The target is an acylphosphatase from the DPANN group, or possibly one domain of it: MRRVKVIIYGDVQGKYFRAGIKEKALFLDLNGYVKNNDDGSVTAILEGDDADIEEMIEFCKEGVRGASVDDVEVIEQDFKEEFDDFEIRY

The starting binder is a nanobody, numbered sequentially along its chain: QVKLEESGGGLVQAGGSLRLSCAASGSTSLLFDMGWFRQAPGKEREFVADILMITGVKYYADSVKGRFTIYRDNYKNTVYLQMNSLKPEDTAVYYCNAVTHIFFKQYWGQGTQVTVSS

In silico complex, binder last:
């Protein structure tokens, strides 16, 4: 079990992008949340298995329909078992 | 592998309705989304509607909002496009599209013609 903070830069605050991250997180059985940041980037907090988190990171780098991802920053955090679902936060 | 089969196209008068169907078969549990694009002669293929397969979140092109509805049959891996208030400018070949969670691979149907006469 692992926890990461992912910061996604680019044209990424469209309605579809966070919904796509939630869709993928539910597929991978990852917990956490995704939100838009004031600076135009998107933050996702992910808790789950290492392999599933790596797959989510690759998904974020590819982007979803209608988004253009410039860069993805991954910050390791101590696993807290803080979440039991995955939600879009506003 | 995923296969997509469209049906339900045809000729209809302006103001009329049609329902398109897209049946997915094969490794359908791996699908991220299913949706519809269309292409009129001499134009580029354009997005029409999309539905996410787990959450059911739906998206529409502005040109079809309020007239078209996408929805899914949970038991048959079939996605439908209900098209109401059809206009001549909706005339196109409509393509079903699906994207997988793994490797983001896309699959396309062969298309179904929709013709809206004035």
């Amino acid at each position: 079990m692992r926890r990461v903070k992912v910061i996604i830069y680019g044209d990424v605050q469209g309605k579809y992008f966070r919904a796509g991250i939630k869709e993928k997180a539910l597929f991978l059985d990852l917990n956490g949340y995704v939100k838009n940041n004031d600076d135009g980037s998107v933050t996702a907090i992910l808790e789950g298995d290492d392999a599933d988190i790596e797959e989510m990171i690759e998904f974020c780098k590819e982007g979803v329909r209608g988004a253009s991802v410039d860069d993805v920053e991954v910050i390791e955090q101590d696993f807290k078992e803080e979440f039991d679902d995955f939600e879009i936060r506003y | 592998q995923v296969k997509l089969e469209e049906s339900g196209g045809g000729l209809v008068q302006a103001g009329g309705s049609l329902r398109l169907s897209c049946a997915a078969s094969g490794s359908t549990s791996l699908l991220f989304d299913m949706g519809w694009f269309r292409q009129a002669p001499g134009k580029e293929r354009e997005f029409v509607a999309d539905i996410l397969m787990i959450t059911g979140v739906k998206y529409y092109a502005d040109s079809v909002k309020g007239r078209f509805t996408i929805y899914r049959d949970n038991y048959k891996n079939t996605v439908y496009l209900q098209m109401n208030s059809l206009k001549p400018e909706d005339t196109a070949v409509y393509y079903c599209n699906a994207v997988t969670h793994i490797f983001f691979k896309q699959y396309w149907g062969q298309g179904t013609q929709v013709t809206v006469s004035s």

Every structure and every effect on binding described here is a computer prediction, not a measurement.

## Design 1: L52F

Binder L52, in CDR2, rests against A19 and E23 on a target helix. What happens when it becomes phenylalanine?

The design is superior by the score and becomes the parent, the design on which further substitutions are made. F52 keeps both contacts and adds target Y16 and G20, while binder F104 picks up target E62. Glycine and alanine leave a shallow patch on the helix, which a flat ring probably covers better than leucine.

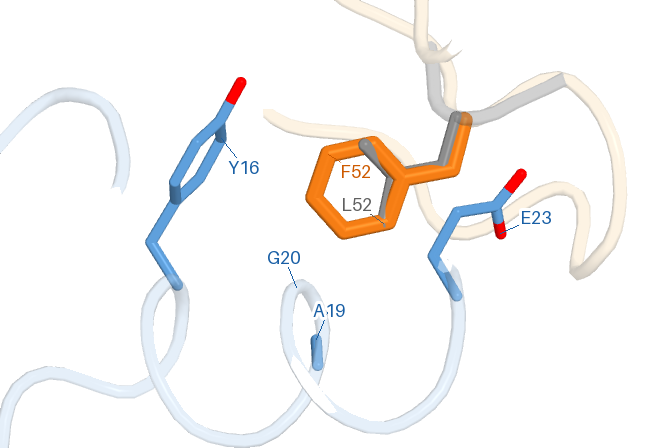
L52F beside target Y16, A19, G20 and E23, with the old side chain gray, the new one orange and the target's residues blue. Each close-up shows one of several predicted models, with close polar atoms joined by dashes; the discussion ignores those that don't recur across predictions.

## Design 2: M34V

In CDR1, binder M34 has no consistent contact with the target. Does a valine here make a difference?

By the score the two are about level, so the parent stays. V34 makes no lasting contact either. A salt bridge appears between binder D50 and target R65 without a clear benefit, and position 34 itself seems to lie outside the interface.

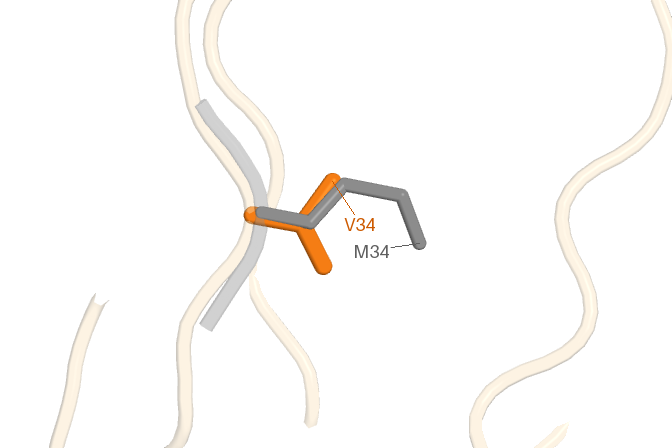
M34V, with no target residue near enough to be drawn.

## Design 3: F32N

The ring of binder F32, in CDR1, lies against target G20, E23 and F59. How does asparagine fare in its place?

It is far inferior by the score and is dropped. N32 only grazes target E23. Binder Y59 also loses target K15, though binder V57 gains target A19. A short, polar amide probably leaves bare the largely nonpolar surface that the ring covers.

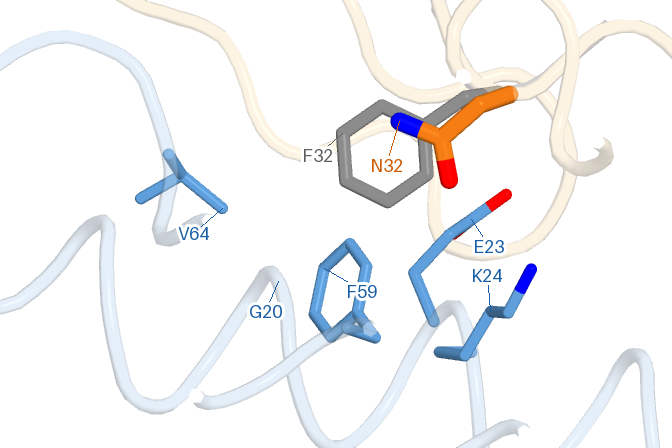
F32N among target G20, E23, K24, F59 and V64.

## Design 4: F32L

What if binder F32, with its contacts to target G20, E23 and F59, becomes leucine?

The result is inferior by the score, and F32 stays. L32 holds on to E23 and F59 but misses G20, and nearby binder L30 loses target F27. Being hydrophobic is apparently not enough here, as leucine lacks the reach and flat face of a ring.

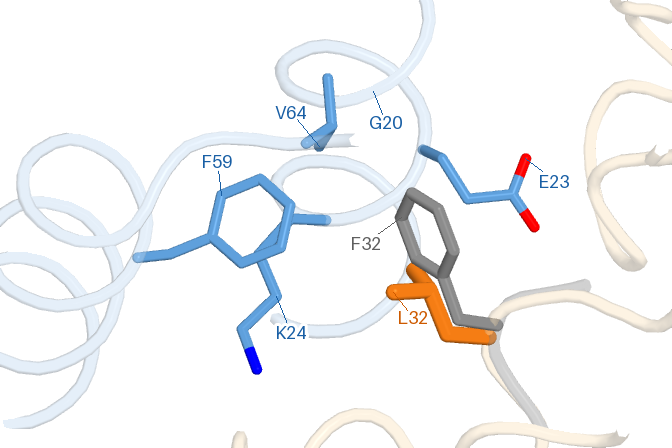
F32L with target G20, E23, K24, F59 and V64.

## Design 5: F104L

Binder F104, in CDR3, touches target F59 and E62. What is the effect of leucine at this position?

There is little change by the score, and the parent is kept. L104 retains F59 and gives up E62, which suggests that neither the ring nor the E62 contact is essential.

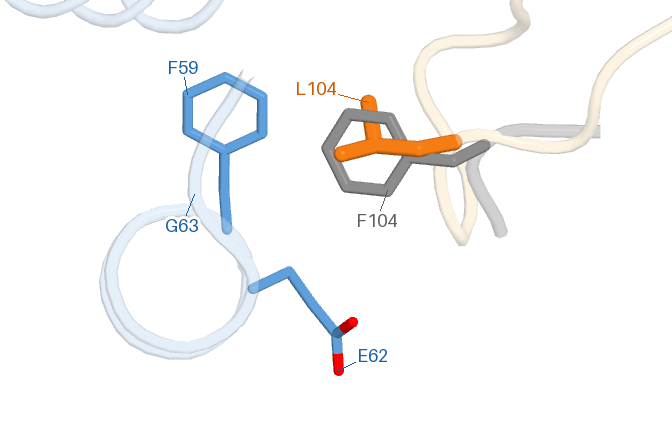
F104L near target F59, E62 and G63.

## Design 6: F104M

How does methionine compare with binder F104, which sits against target F59 and E62?

Methionine is superior by the score, and this design, carrying L52F and F104M, is the new parent. M104 contacts only target F59, just as leucine does, and binder D50 loses a hydrogen bond to target Y16, so the contacts do not explain the gain. A flexible, unbranched chain may simply settle against F59 more comfortably.

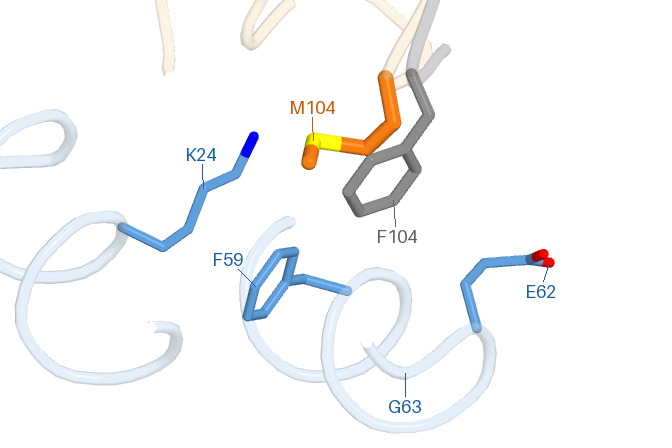
F104M near target K24, F59, E62 and G63.

## Design 7: F32L

With M104 in place, binder F32 still covers target G20, E23 and F59. What does leucine do in this background?

By the score it is far inferior, and the parent stands. L32 now keeps only E23, although binder D50 regains its hydrogen bond to target Y16. Since binder positions 32 and 104 both lean on target F59, giving up the ring at 32 may cost more once the ring at 104 is gone.

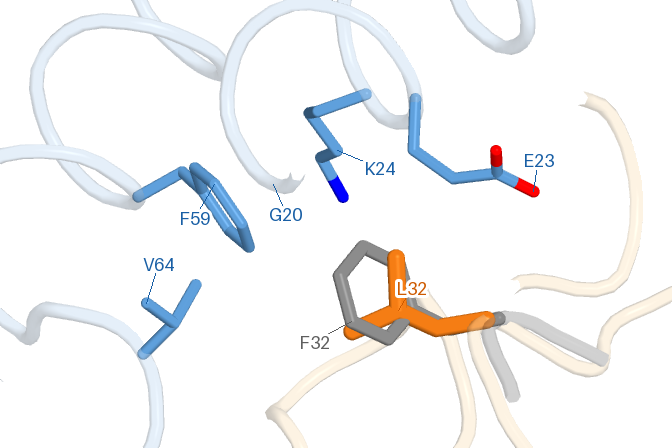
F32L shown with target G20, E23, K24, F59 and V64.

## Design 8: F52D

Binder F52 spans target Y16, A19, G20 and E23. What follows from substituting aspartate?

The design is far inferior by the score and is set aside. No reliable bound arrangement is predicted, so its contacts cannot be read. Aspartate would remove the broad nonpolar face and put a negative charge near target E23, and either could be responsible.

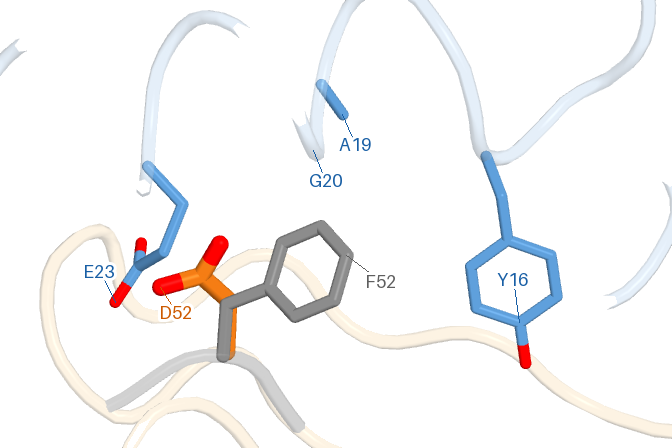
F52D laid onto the parent's pose, with target Y16, A19, G20 and E23.

## Design 9: F52I

And if isoleucine takes over from binder F52 against target Y16, A19, G20 and E23?

This too is far inferior by the score, so F52 remains. Again the prediction finds no trustworthy placement on the target. Isoleucine is uncharged, so shape is the likelier cause: it branches close to the backbone and may be unable to lie along the helix as phenylalanine, or even the original leucine, does.

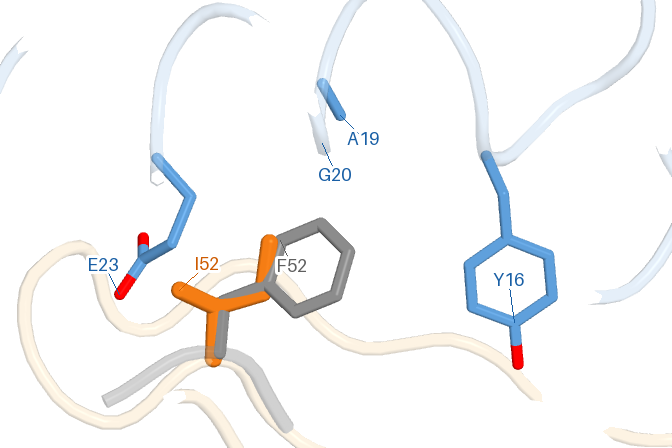
F52I laid onto the parent's pose, beside target Y16, A19, G20 and E23.

## Design 10: F32K and D50Q

Binder F32 contacts target G20, E23 and F59, and binder D50, in CDR2, forms a salt bridge with target R65. How do lysine at 32 and glutamine at 50 perform together?

The pair is far inferior by the score and is not kept. K32 touches only F59 and makes no salt bridge with E23. Q50 offers R65 a hydrogen bond in place of the charge pair, and binder D33 loses its own salt bridge to R65. Both lost packing and lost charge pairing may contribute, and their shares cannot be separated.

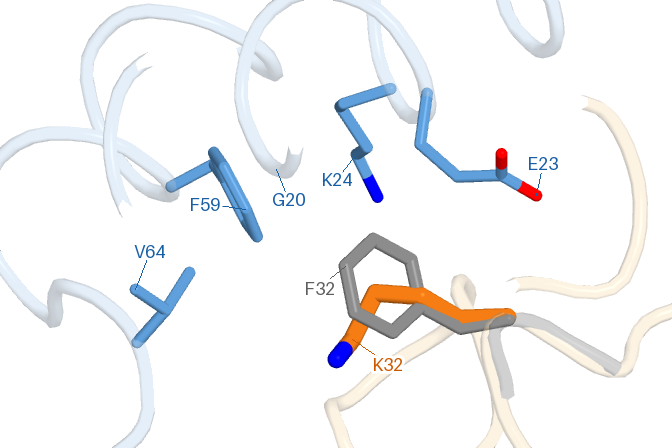
F32K with target G20, E23, K24, F59 and V64.

## Design 11: S29D

Binder S29, in CDR1, only brushes target F27. What does aspartate do here?

The design is roughly equal to the parent by the score and is not adopted. D29 is just as marginal a neighbor of F27. Binder D33 and D50 both gain hydrogen bonds to target Y16, to no evident advantage. Position 29 is probably exposed enough to accept a charge.

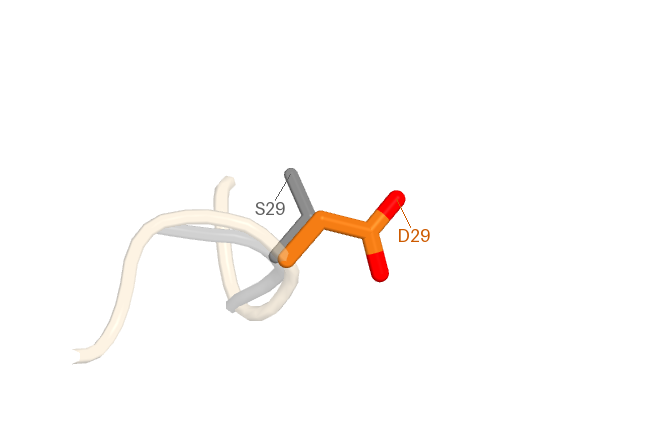
S29D, with no target residue close enough to be shown.

## Design 12: D33N and M53W

In CDR1, binder D33 makes a salt bridge with target R65, while in CDR2 the backbone of binder M53 hydrogen-bonds to target E23. What comes of asparagine at 33 together with tryptophan at 53?

The combination is superior by the score, and both substitutions join L52F and F104M in the new parent. N33 hydrogen-bonds to target Y16 instead of pairing with R65, and binder D50 also gains a hydrogen bond to Y16. W53 keeps the backbone bond to E23 and adds no contact, while binder T55 stops packing against E23. Better polar contacts around Y16 may help, or tryptophan may steady the loop, but neither substitution can be credited alone.

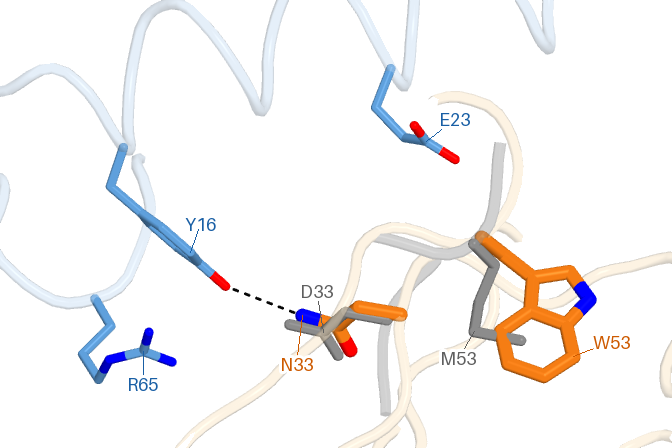
D33N and M53W with target Y16, E23 and R65.

## Design 13: D50S and Y59V

Binder D50 now packs against and hydrogen-bonds to target Y16, besides pairing with target R65. Binder Y59, in CDR2, touches target K15, Y16 and A19 and hydrogen-bonds to the K15 backbone. How do serine at 50 and valine at 59 compare?

They are far inferior by the score, leaving the parent unchanged. S50 hardly reaches Y16, and V59 keeps only its packing on Y16, though binder T55 packs against target E23 again. Shortening both side chains removes the salt bridge and their hydrogen bonds, which likely explains the drop without showing which loss matters more.

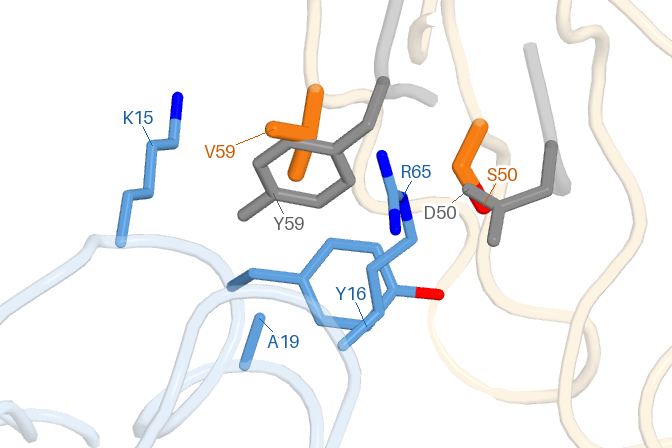
Y59V and D50S with target K15, Y16, A19 and R65.

## Design 14: D50K and H101Q

Binder D50 engages target Y16 and R65. Binder H101, in CDR3, lies against target K24 and F27 and hydrogen-bonds to K24 through both backbone and side chain. What happens with lysine at 50 and glutamine at 101?

By the score this design is far inferior, and neither substitution is carried forward. K50 keeps only its packing on Y16. Q101 retains F27 and the backbone bond but loses the other K24 contacts. A positive charge beside R65 is a plausible cause, though the weaker hold on K24 may share the blame.

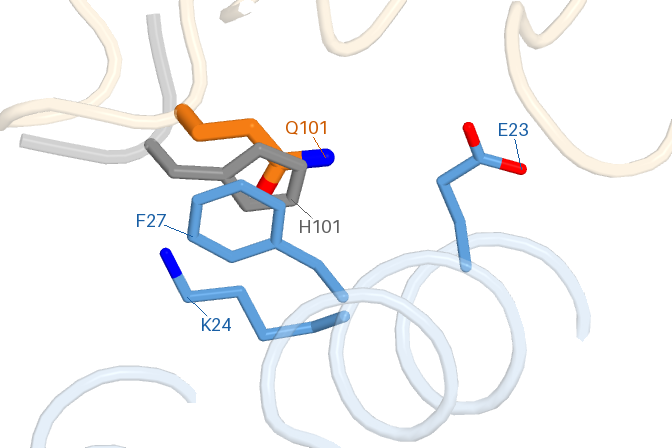
H101Q beside target E23, K24 and F27.

## Design 15: F32Y

Binder F32 sits against target G20, E23 and F59. What does adding a hydroxyl, to make tyrosine, do?

The score shows no real difference, and the parent keeps F32. Y32 touches the same target residues. Set beside the results for asparagine and leucine, this suggests that the aromatic ring is what counts, with room to spare for a hydroxyl.

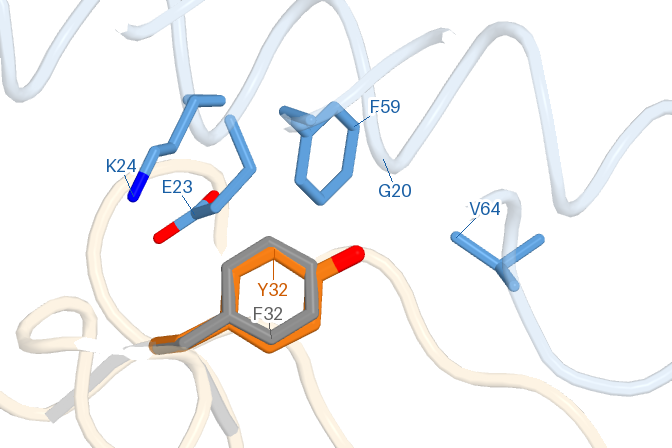
F32Y among target G20, E23, K24, F59 and V64.

## Design 16: L30V

Binder L30, in CDR1, leans on target F27. How does the shorter valine do?

It is comparable by the score, so L30 stays. V30 still reaches F27, and a modest hydrophobic side chain seems sufficient at this spot.

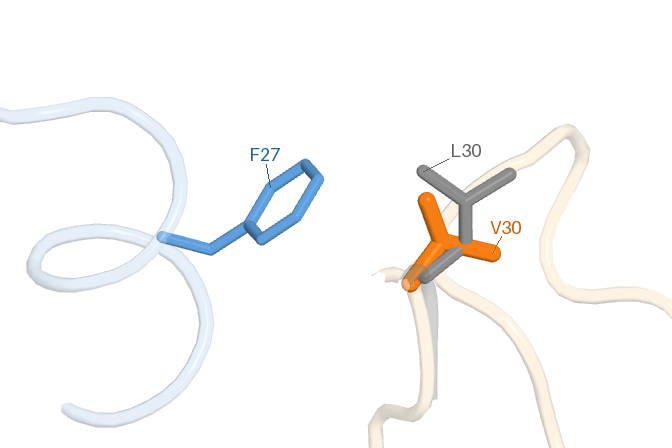
L30V next to target F27.

## Design 17: F52W

Binder F52 covers target Y16, A19, G20 and E23. What is the result of enlarging it to tryptophan?

Tryptophan is far inferior by the score and is discarded. W52 touches the same residues, but its neighbors suffer: binder F32 loses target G20, binder N33 its hydrogen bond to target Y16, and binder Y59 its contact with target A19. Binder T55 does regain packing on target E23. The larger ring probably props the two surfaces apart.

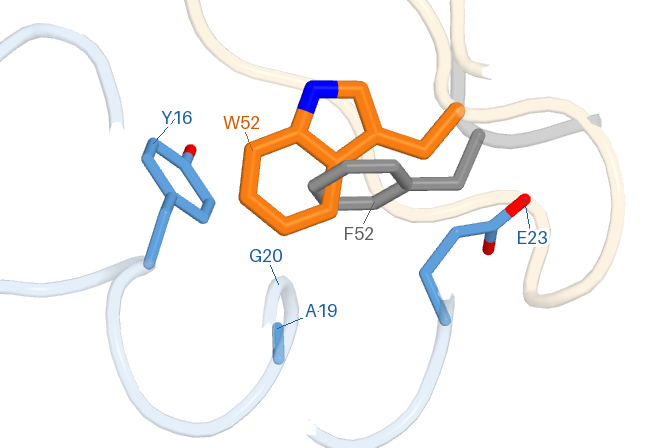
F52W against target Y16, A19, G20 and E23.

## Design 18: D50E

Binder D50 pairs with target R65, and both packs against and hydrogen-bonds to target Y16. How does glutamate, with the same charge and one more carbon, compare?

It is inferior by the score, and D50 is retained. E50 keeps the salt bridge but loses both interactions with Y16, while binder T55 gains packing on target E23. Aspartate's length apparently lets one carboxylate serve both partners.

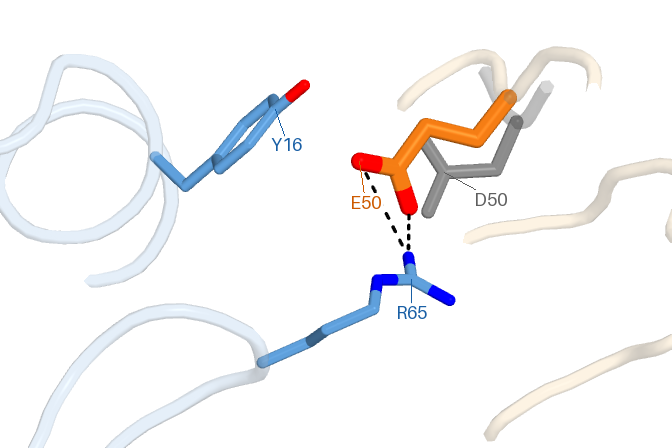
D50E with target Y16 and R65.

## What the target wants

The best design overall is design 12, which carries D33N, L52F, M53W and F104M. It is far superior to the starting nanobody by the score, and its interface is predicted with confidence.

Its sequence is: QVKLEESGGGLVQAGGSLRLSCAASGSTSLLFNMGWFRQAPGKEREFVADIFWITGVKYYADSVKGRFTIYRDNYKNTVYLQMNSLKPEDTAVYYCNAVTHIFMKQYWGQGTQVTVSS

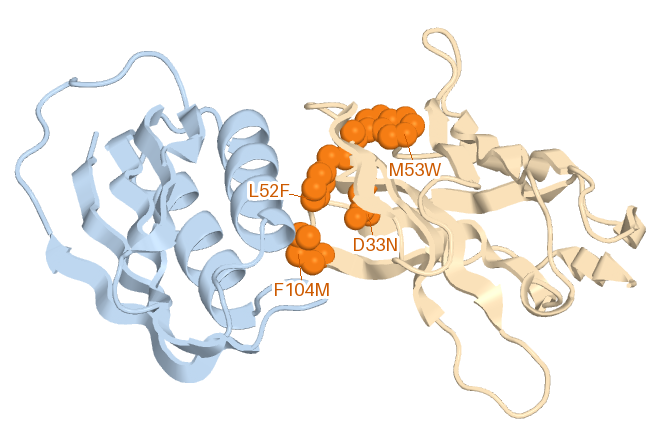
The whole final complex, with the target pale blue, the binder pale orange and the side chains that differ from the start as orange spheres.

The predictions favor two aromatic rings over the target helix around G20. Binder position 52 does best with phenylalanine, covering target Y16, A19, G20 and E23. Binder position 32 takes phenylalanine or tyrosine, reaching across to target F59, which methionine at binder position 104 also contacts.

Among the polar contacts, they favor aspartate at binder position 50, linking target Y16 and R65, and N33 and W53 as a pair. Binder Y59, on target K15, Y16 and A19, and binder H101, on target K24 and F27, are sensible to keep, though each was changed only alongside position 50. The modelled hydrogen bonds from the backbone of binder residues 53 to 55 to target E23 are present in both the starting and final designs. Binder positions 29, 30 and 34 tolerate the substitutions tried.

The predictions argue against a nonaromatic side chain at binder position 32, against aspartate, isoleucine or the bulkier tryptophan at 52, and against lengthening the acid at 50. Every design that removes that acid's charge also fares badly, though always with a second substitution present.